# Editing a nanobody against a DUF2442 domain-containing protein

The target is a DUF2442 domain-containing protein from Bacillota, or possibly one domain of it.

Target sequence: MEGRPITKVEPMENGMLQVTFDTGNFVTVDMKPRFTGFRFGALQHSDIWNSADTDGSFVHWYKSGCPAPVAELAYDEIMKMTLGKSY

Starting nanobody (VHH): QVQLQESGGGLVQAGGSLTLSCAVSGLTFSDYVMGWFRQAPGKEREFVAAINADGTVMYYTDSVKGRFTISRDNAKNTVFLQMNSLKPEDTAVYYCAAARAGYFFFDPNEEAYDYWGQGTQVTVSS

The two are predicted to dock like this:
Amino acid sequence: MEGRPITKVEPMENGMLQVTFDTGNFVTVDMKPRFTGFRFGALQHSDIWNSADTDGSFVHWYKSGCPAPVAELAYDEIMKMTLGKSY
Amino acid sequence: QVQLQESGGGLVQAGGSLTLSCAVSGLTFSDYVMGWFRQAPGKEREFVAAINADGTVMYYTDSVKGRFTISRDNAKNTVFLQMNSLKPEDTAVYYCAAARAGYFFFDPNEEAYDYWGQGTQVTVSS
């Protein structure tokens, strides 16, 4: 069973997401290209964008008054983004 | 015939800023992950930062958090390292490196990089 590789998530200005790992290293991800799709389109709303948190394996975003996340991004997906080529 | 050439190094007082540049030729720049490494006197070369091929993901070592920013301009085949709030411990030769985009995960292993520059000296005085 893998641990909790994500220790902190920080939604930043201009659609930039900072994710810190259990090593102390971190990434900054430009999420703006993903705002045009159904999966992450809700993140264009600042209240939803700023709701980002983590359970250690996922980044989750929430709409006010809803207990279930409206969007999520898995640790494995963040790793795949480092490949540098869209699929 | 691949060439990576760093520039922008120099002497700066603690708290100061420098911008390093690395001009790349002889490869299709937009297919490469670009990275910065540094080697302080008497120490092994260590990872500083990397940026994926389209510039949407930037990966950093913890010691540079809030101080360094990696970026790239694919139209100019150039990768940059903006260094702010410099400390004497940042003193090192800084190297630019290129790796073919692929399964490059958050393991900042220098063996993954195929091409290297000659390095530029950064010296931060106290």

All structures and outcomes here come from comparing computed models of the interface, and none is measured.

## Design 1: V33A+Y59R

After V33A+Y59R, the interface is predicted to be less stable, so the starting nanobody remains the baseline. In the binder's CDR2, Y59 lies against target F21, N25, F26 and V27. Arginine keeps only the packing and hydrogen bond with N25, and neighbouring binder Y60 loses its backbone bond to target F26. A flexible, charged chain probably covers this largely hydrophobic patch poorly, although V33A in CDR1 also removes a faint contact with target T82.

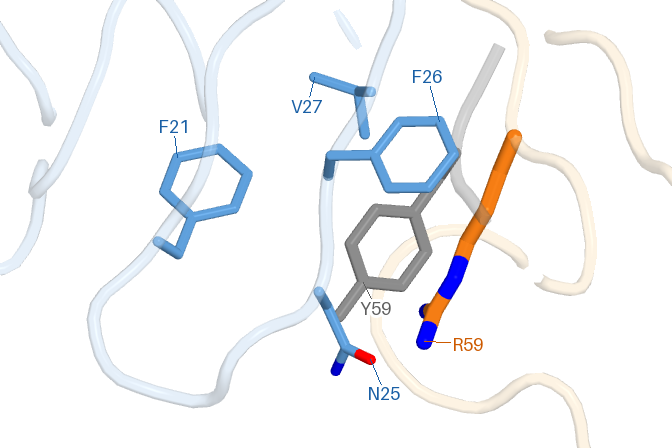
Y59R beside target F21, N25, F26 and V27, with the old side chain gray, the new one orange and target residues blue. The close-ups each come from a single predicted structure, whose polar contacts are dashed; a bond that most other predictions lack is treated as absent in the text.

## Design 2: D54N+Y103L

The binder bearing D54N+Y103L is predicted to stick less well than the baseline, and both edits are dropped. CDR2 position 54 grazes target G84 with either side chain, but loses its negative charge. In CDR3, Y103 rests on target L83, whereas leucine finds no lasting partner. Either change could be responsible.

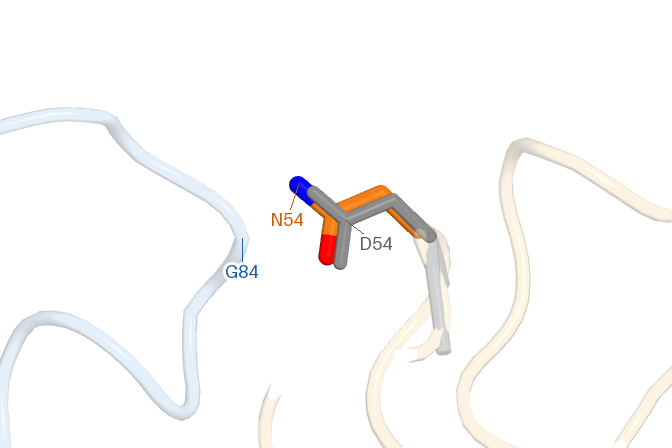
D54N beside target G84.

## Design 3: A53Y+G102H

The A53Y+G102H variant's modelled grip is about as tight as before, and the baseline stands. Tyrosine gives CDR2 position 53 new packing against target G84 and K85, while histidine in CDR3 trades a light touch on target L83 for others on K85 and Y87. Binder A101 also reaches target G84, but binder V57 leaves target V27. Extra contact with this target loop brings no net gain here.

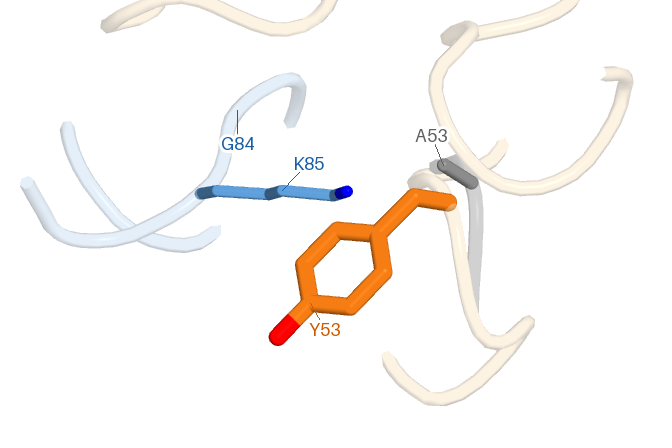
A53Y beside target G84 and K85.

## Design 4: D31A+N52L

The predicted change in binding for D31A+N52L is a large decrease, so neither edit is kept. In the baseline, CDR2 residue N52 hydrogen-bonds to the backbone of target M81, and CDR1 residue D31 only brushes target K85. A leucine side chain cannot make that bond, which may explain the loss, but the variant cannot be placed reliably enough to check.

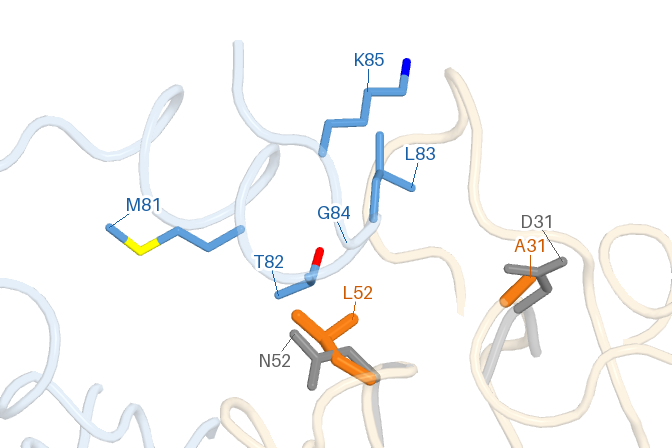
N52L and D31A with the target stretch from M81 to K85.

## Design 5: D31T+M58R

The binder is altered by D31T+M58R. Its predicted grip loosens greatly, and the baseline is unchanged. M58 in CDR2 pairs backbone to backbone with target strand residue T28 and also packs against it. Arginine could in principle keep the backbone bond, so its charge may be the difficulty. With no dependable model of this complex, a contribution from D31T remains possible.

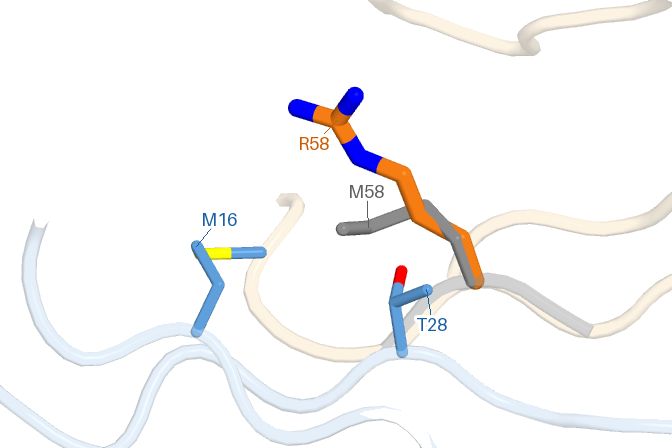
M58R beside target M16 and T28.

## Design 6: Y103K+F105L

It would seem that Y103K+F105L leaves predicted affinity higher, and this design becomes the baseline. Lysine gives up the tyrosine's contact with target L83, showing that this contact can be spared. At binder position 105, phenylalanine leans on target M79, while leucine settles against T82 in the same helix. The smaller hydrophobic side chain may fit comfortably there, but the gain belongs to the pair.

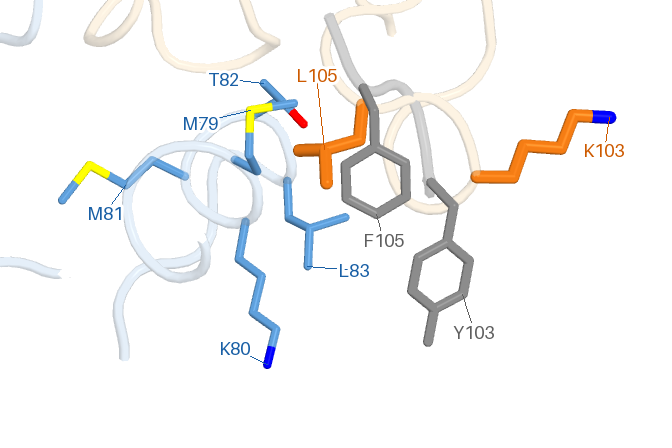
F105L and Y103K with target residues M79 to L83.

## Design 7: L105F+E111K

After L105F+E111K, the modelled interface is plausibly as stable as before, and the edits are not adopted. The restored phenylalanine meets target L83 in place of T82, and CDR3 position 111 makes no lasting contact with either charge. Binder K65 also moves away from the like charge of target K8. Phenylalanine thus seems tolerable here, unless the other changes mask a cost.

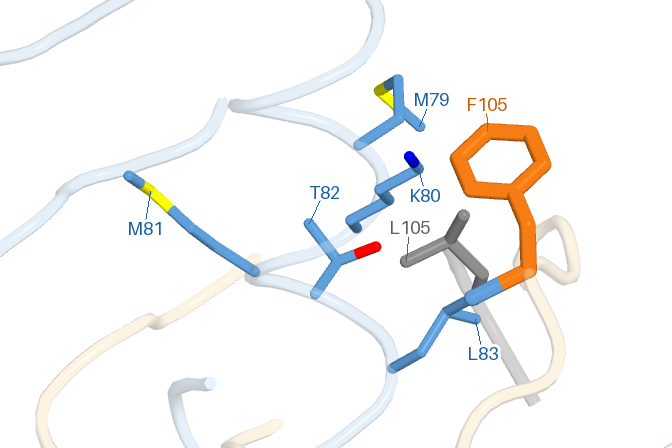
L105F with target residues M79 to L83.

## Design 8: G102W+L105N

The binder bearing G102W+L105N is expected to stick far worse than the baseline and is set aside. Despite its bulk, tryptophan only grazes target L83, as glycine does. Asparagine loses the leucine's packing on target T82, and a new hydrogen bond from binder T61 to target N25 does not compensate. Lost packing or lost glycine flexibility in CDR3 could each contribute.

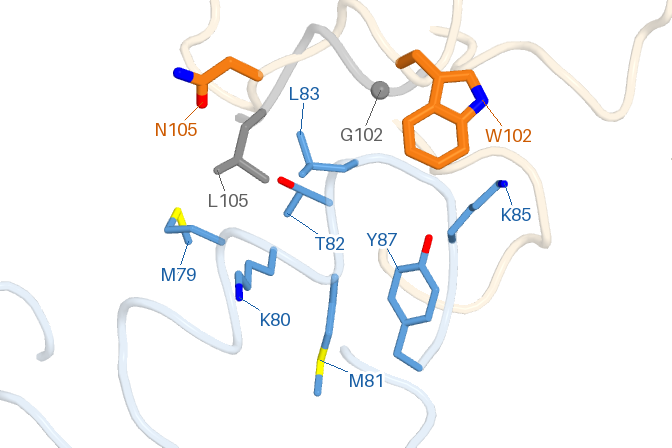
L105N and G102W with target M79 to L83, K85 and Y87.

## Design 9: Y59V+G102M

The Y59V+G102M variant's predicted grip is far looser than before, so the baseline holds. No trustworthy bound arrangement emerges. Valine probably cannot replace the reach of binder Y59 across target F21, N25 and F26, and its side chain cannot hydrogen-bond to N25. Replacing the CDR3 glycine near target L83 may add to the cost.

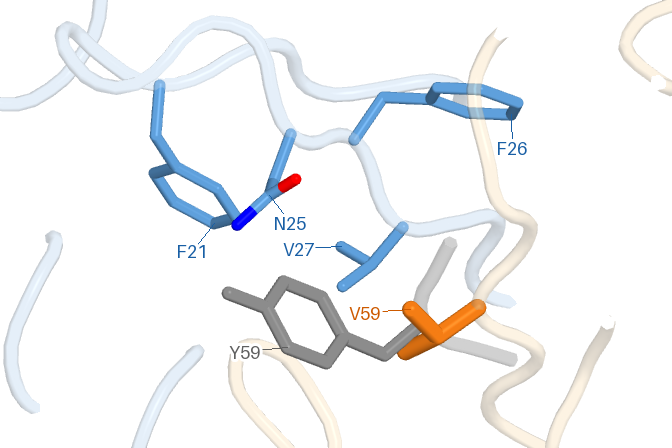
Y59V beside target F21, N25, F26 and V27.

## Design 10: Y59G+L105I

For Y59G+L105I, the computed change in binding is a steep decrease, and both edits are discarded. Glycine removes the side chain that covers the patch around target F21, while isoleucine reshapes the one against target T82. Losing the ring seems the likelier cause, though the binder's position is too uncertain to show new contacts.

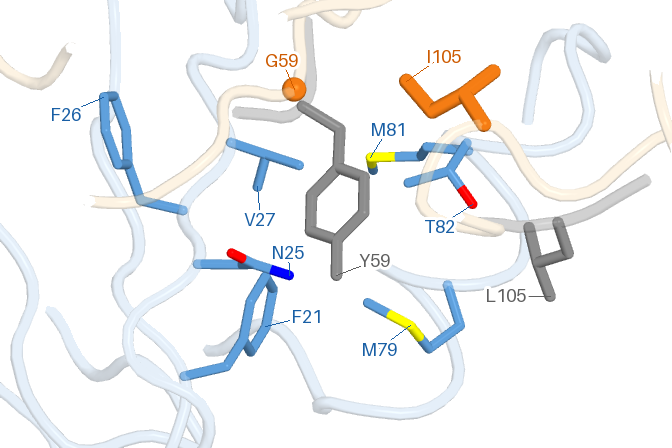
Y59G and L105I with target F21, N25, F26, V27, M79, M81 and T82.

## Design 11: T56R+Y59W

The binder receives T56R+Y59W. Its modelled grip loosens sharply, and neither edit is carried forward. CDR2 residue T56 shares a backbone hydrogen bond with target D30, so arginine might seem a good electrostatic match, yet no reliable complex results. Tryptophan may be too large for the tyrosine's place by target F21, or arginine may disturb the backbone pairing.

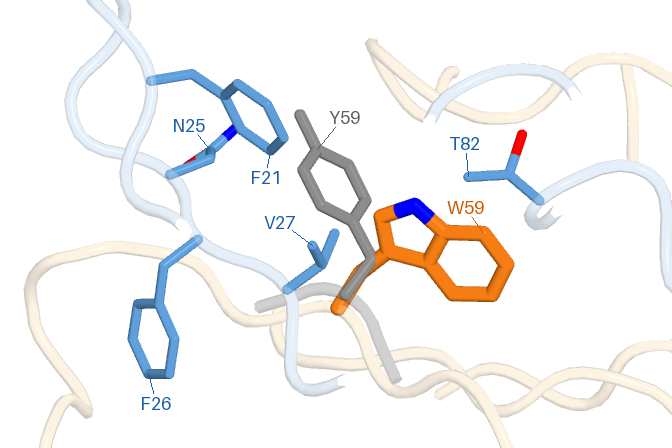
Y59W beside target F21, N25, F26, V27 and T82.

## Design 12: A101S+N109S

A101S+N109S appears to leave predicted affinity higher, and both edits join the baseline. Neither CDR3 serine holds a steady contact, and the alanine's faint touch on target L83 disappears. Elsewhere, binder N52 gains a hydrogen bond to the backbone of target T82. The benefit may be indirect, through the way the binder's loops settle.

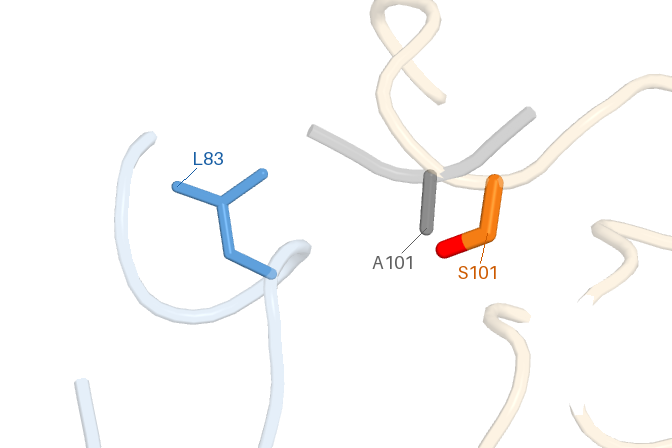
A101S beside target L83.

## Design 13: D54S+F104I

After D54S+F104I, the interface is predicted to be far less stable, and the baseline stays. In that baseline, binder D54 packs against target G84 and hydrogen-bonds to the backbone of K85, but serine does neither. Binder F104 rests on target M79, whereas isoleucine merely skims L83. The bond from binder N52 to target T82 also goes, so both CDR2 and CDR3 seem to lose support.

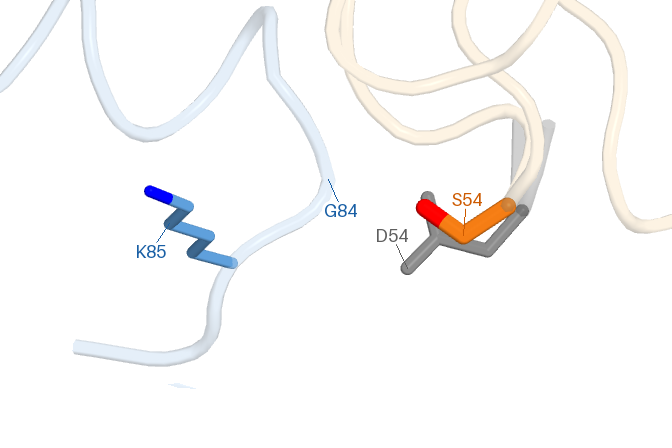
D54S beside target G84 and K85.

## Design 14: L105F+S109N

The binder bearing L105F+S109N is computed to stick worse than the baseline, so L105 and S109 are retained. Phenylalanine makes only glancing contact with target T82, and position 109 still has no steady partner. Binder F106 loses target F21 and V27, and binder N52 loses its bond to target T82. Since L105F is tolerated in design 7, its effect may depend on the surrounding loop, or S109N may carry the cost.

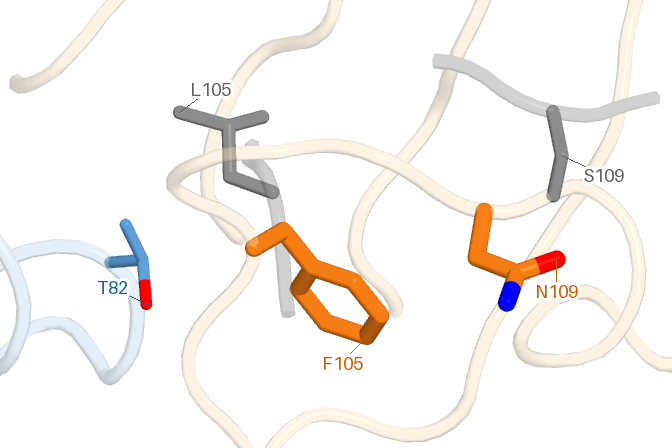
L105F and S109N with target T82.

## Design 15: D54E+L105Q

The D54E+L105Q variant's predicted grip is looser than before, and it is not kept. Glutamate preserves the charge but loses the bond to target K85 and only brushes G84, suggesting that side-chain length matters. Glutamine sits loosely by target T82 and L83, without leucine's packing. Binder G102 gains a backbone bond to target L83, but binder N52 loses its bond to target T82.

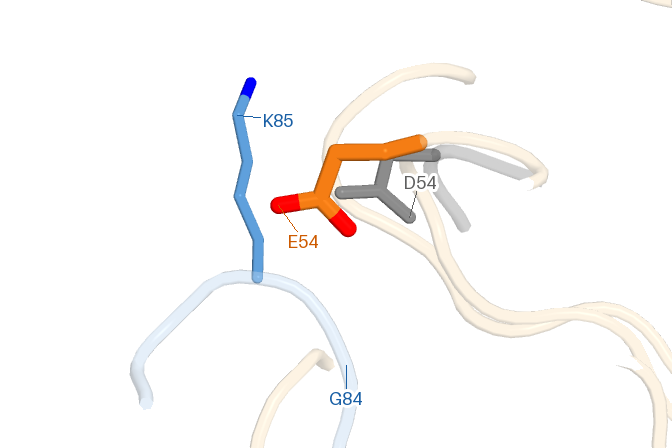
D54E beside target G84 and K85.

## Design 16: T56F+L105W

The modelled change in binding for T56F+L105W is a large decrease, leaving the baseline in place. Phenylalanine keeps the backbone bond to target D30 and adds packing on D30 and P33. Tryptophan meets target K80 instead of T82, while binder F106 loses target F21 and binder N52 loses its bond to target T82. The bulkier residues may gain peripheral contacts at the expense of central ones.

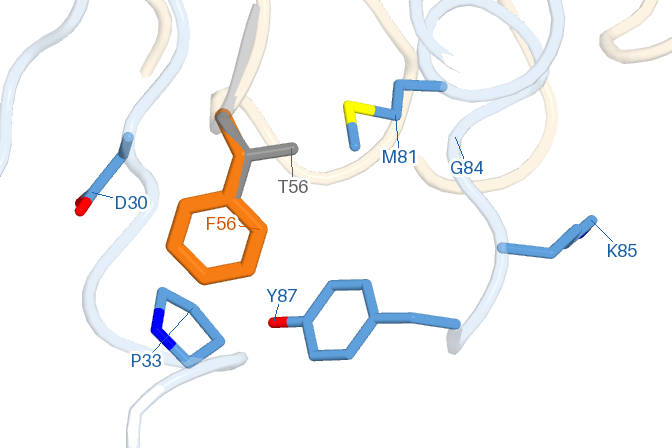
T56F with target D30, P33, M81, G84, K85 and Y87.

## Design 17: T56N+Y59T

The binder is altered by T56N+Y59T. Its predicted grip becomes much looser, and the edits are dropped. Asparagine preserves the backbone bond to target D30. Threonine bonds to the backbone of target F26 and packs against V27, but gives up F21 and N25. The binder shifts, breaking the bonds from its Y60 and N52 to target F26 and T82, respectively. This suggests that Y59 helps hold CDR2 in position.

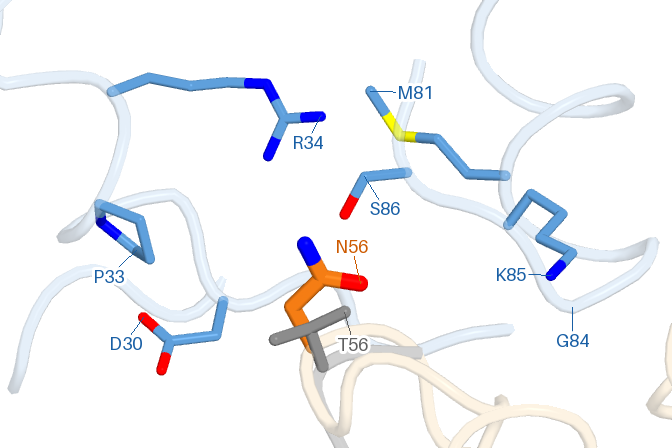
T56N with target D30, P33, R34, M81, G84, K85 and S86.

## Design 18: V33I+E110D

It would seem that V33I+E110D leaves computed affinity higher, and both edits are kept. Isoleucine enlarges a hydrophobic side chain in CDR1, and aspartate shortens an acidic one in CDR3. Neither position steadily touches the target before or after, so the contacts do not explain the gain.

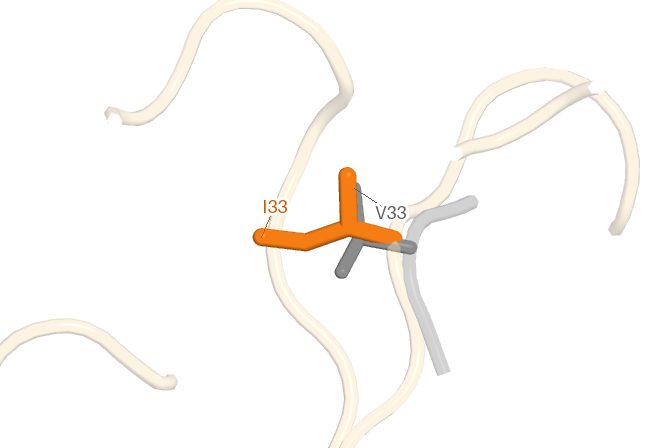
V33I, with no target residue near enough to be drawn.

## What this target wants from a binder

Design 18 is the best overall. It carries V33I+A101S+Y103K+F105L+N109S+E110D and is predicted to bind far better than the starting nanobody, with a confidently modelled interface.

Final sequence: QVQLQESGGGLVQAGGSLTLSCAVSGLTFSDYIMGWFRQAPGKEREFVAAINADGTVMYYTDSVKGRFTISRDNAKNTVFLQMNSLKPEDTAVYYCAAARSGKFLFDPSDEAYDYWGQGTQVTVSS

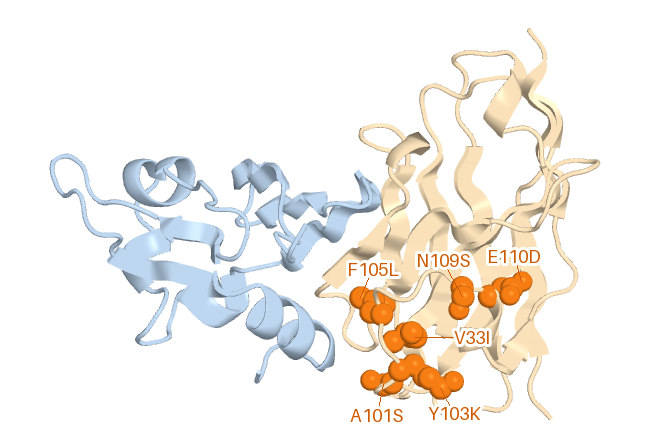
The final complex, with the target pale blue, the binder pale orange and side chains that differ from the start as orange spheres.

The predictions favor a binder whose T56, M58 and Y60 pair backbone to backbone with target D30, T28 and F26. Alongside them, hydrophobic V57 meets target V29, M81 and T82, and Y59 supplies a ring against target F21 and a hydrogen bond to N25. In the binder's framework, D62 contacts target G24 and N25, and positively charged K65 forms a salt bridge with target E10.

At the target's helix and the loop after it, the models favor short polar residues, binder N52 and D54, bonding to the backbone of target T82 and K85. Hydrophobic CDR3 residues complete the site: F104 on target M79, L105 on T82, and F106 bridging target F21 and V27 to I78, M79 and T82.

The predictions disfavor every design that replaces binder N52, D54, T56, M58, Y59 or F104, and those with a polar residue or tryptophan at 105, although paired edits leave individual blame uncertain. They favor keeping CDR2 intact while adjusting CDR3 and positions with little direct contact, and they give no consistent reward for simply adding contacts at the rim.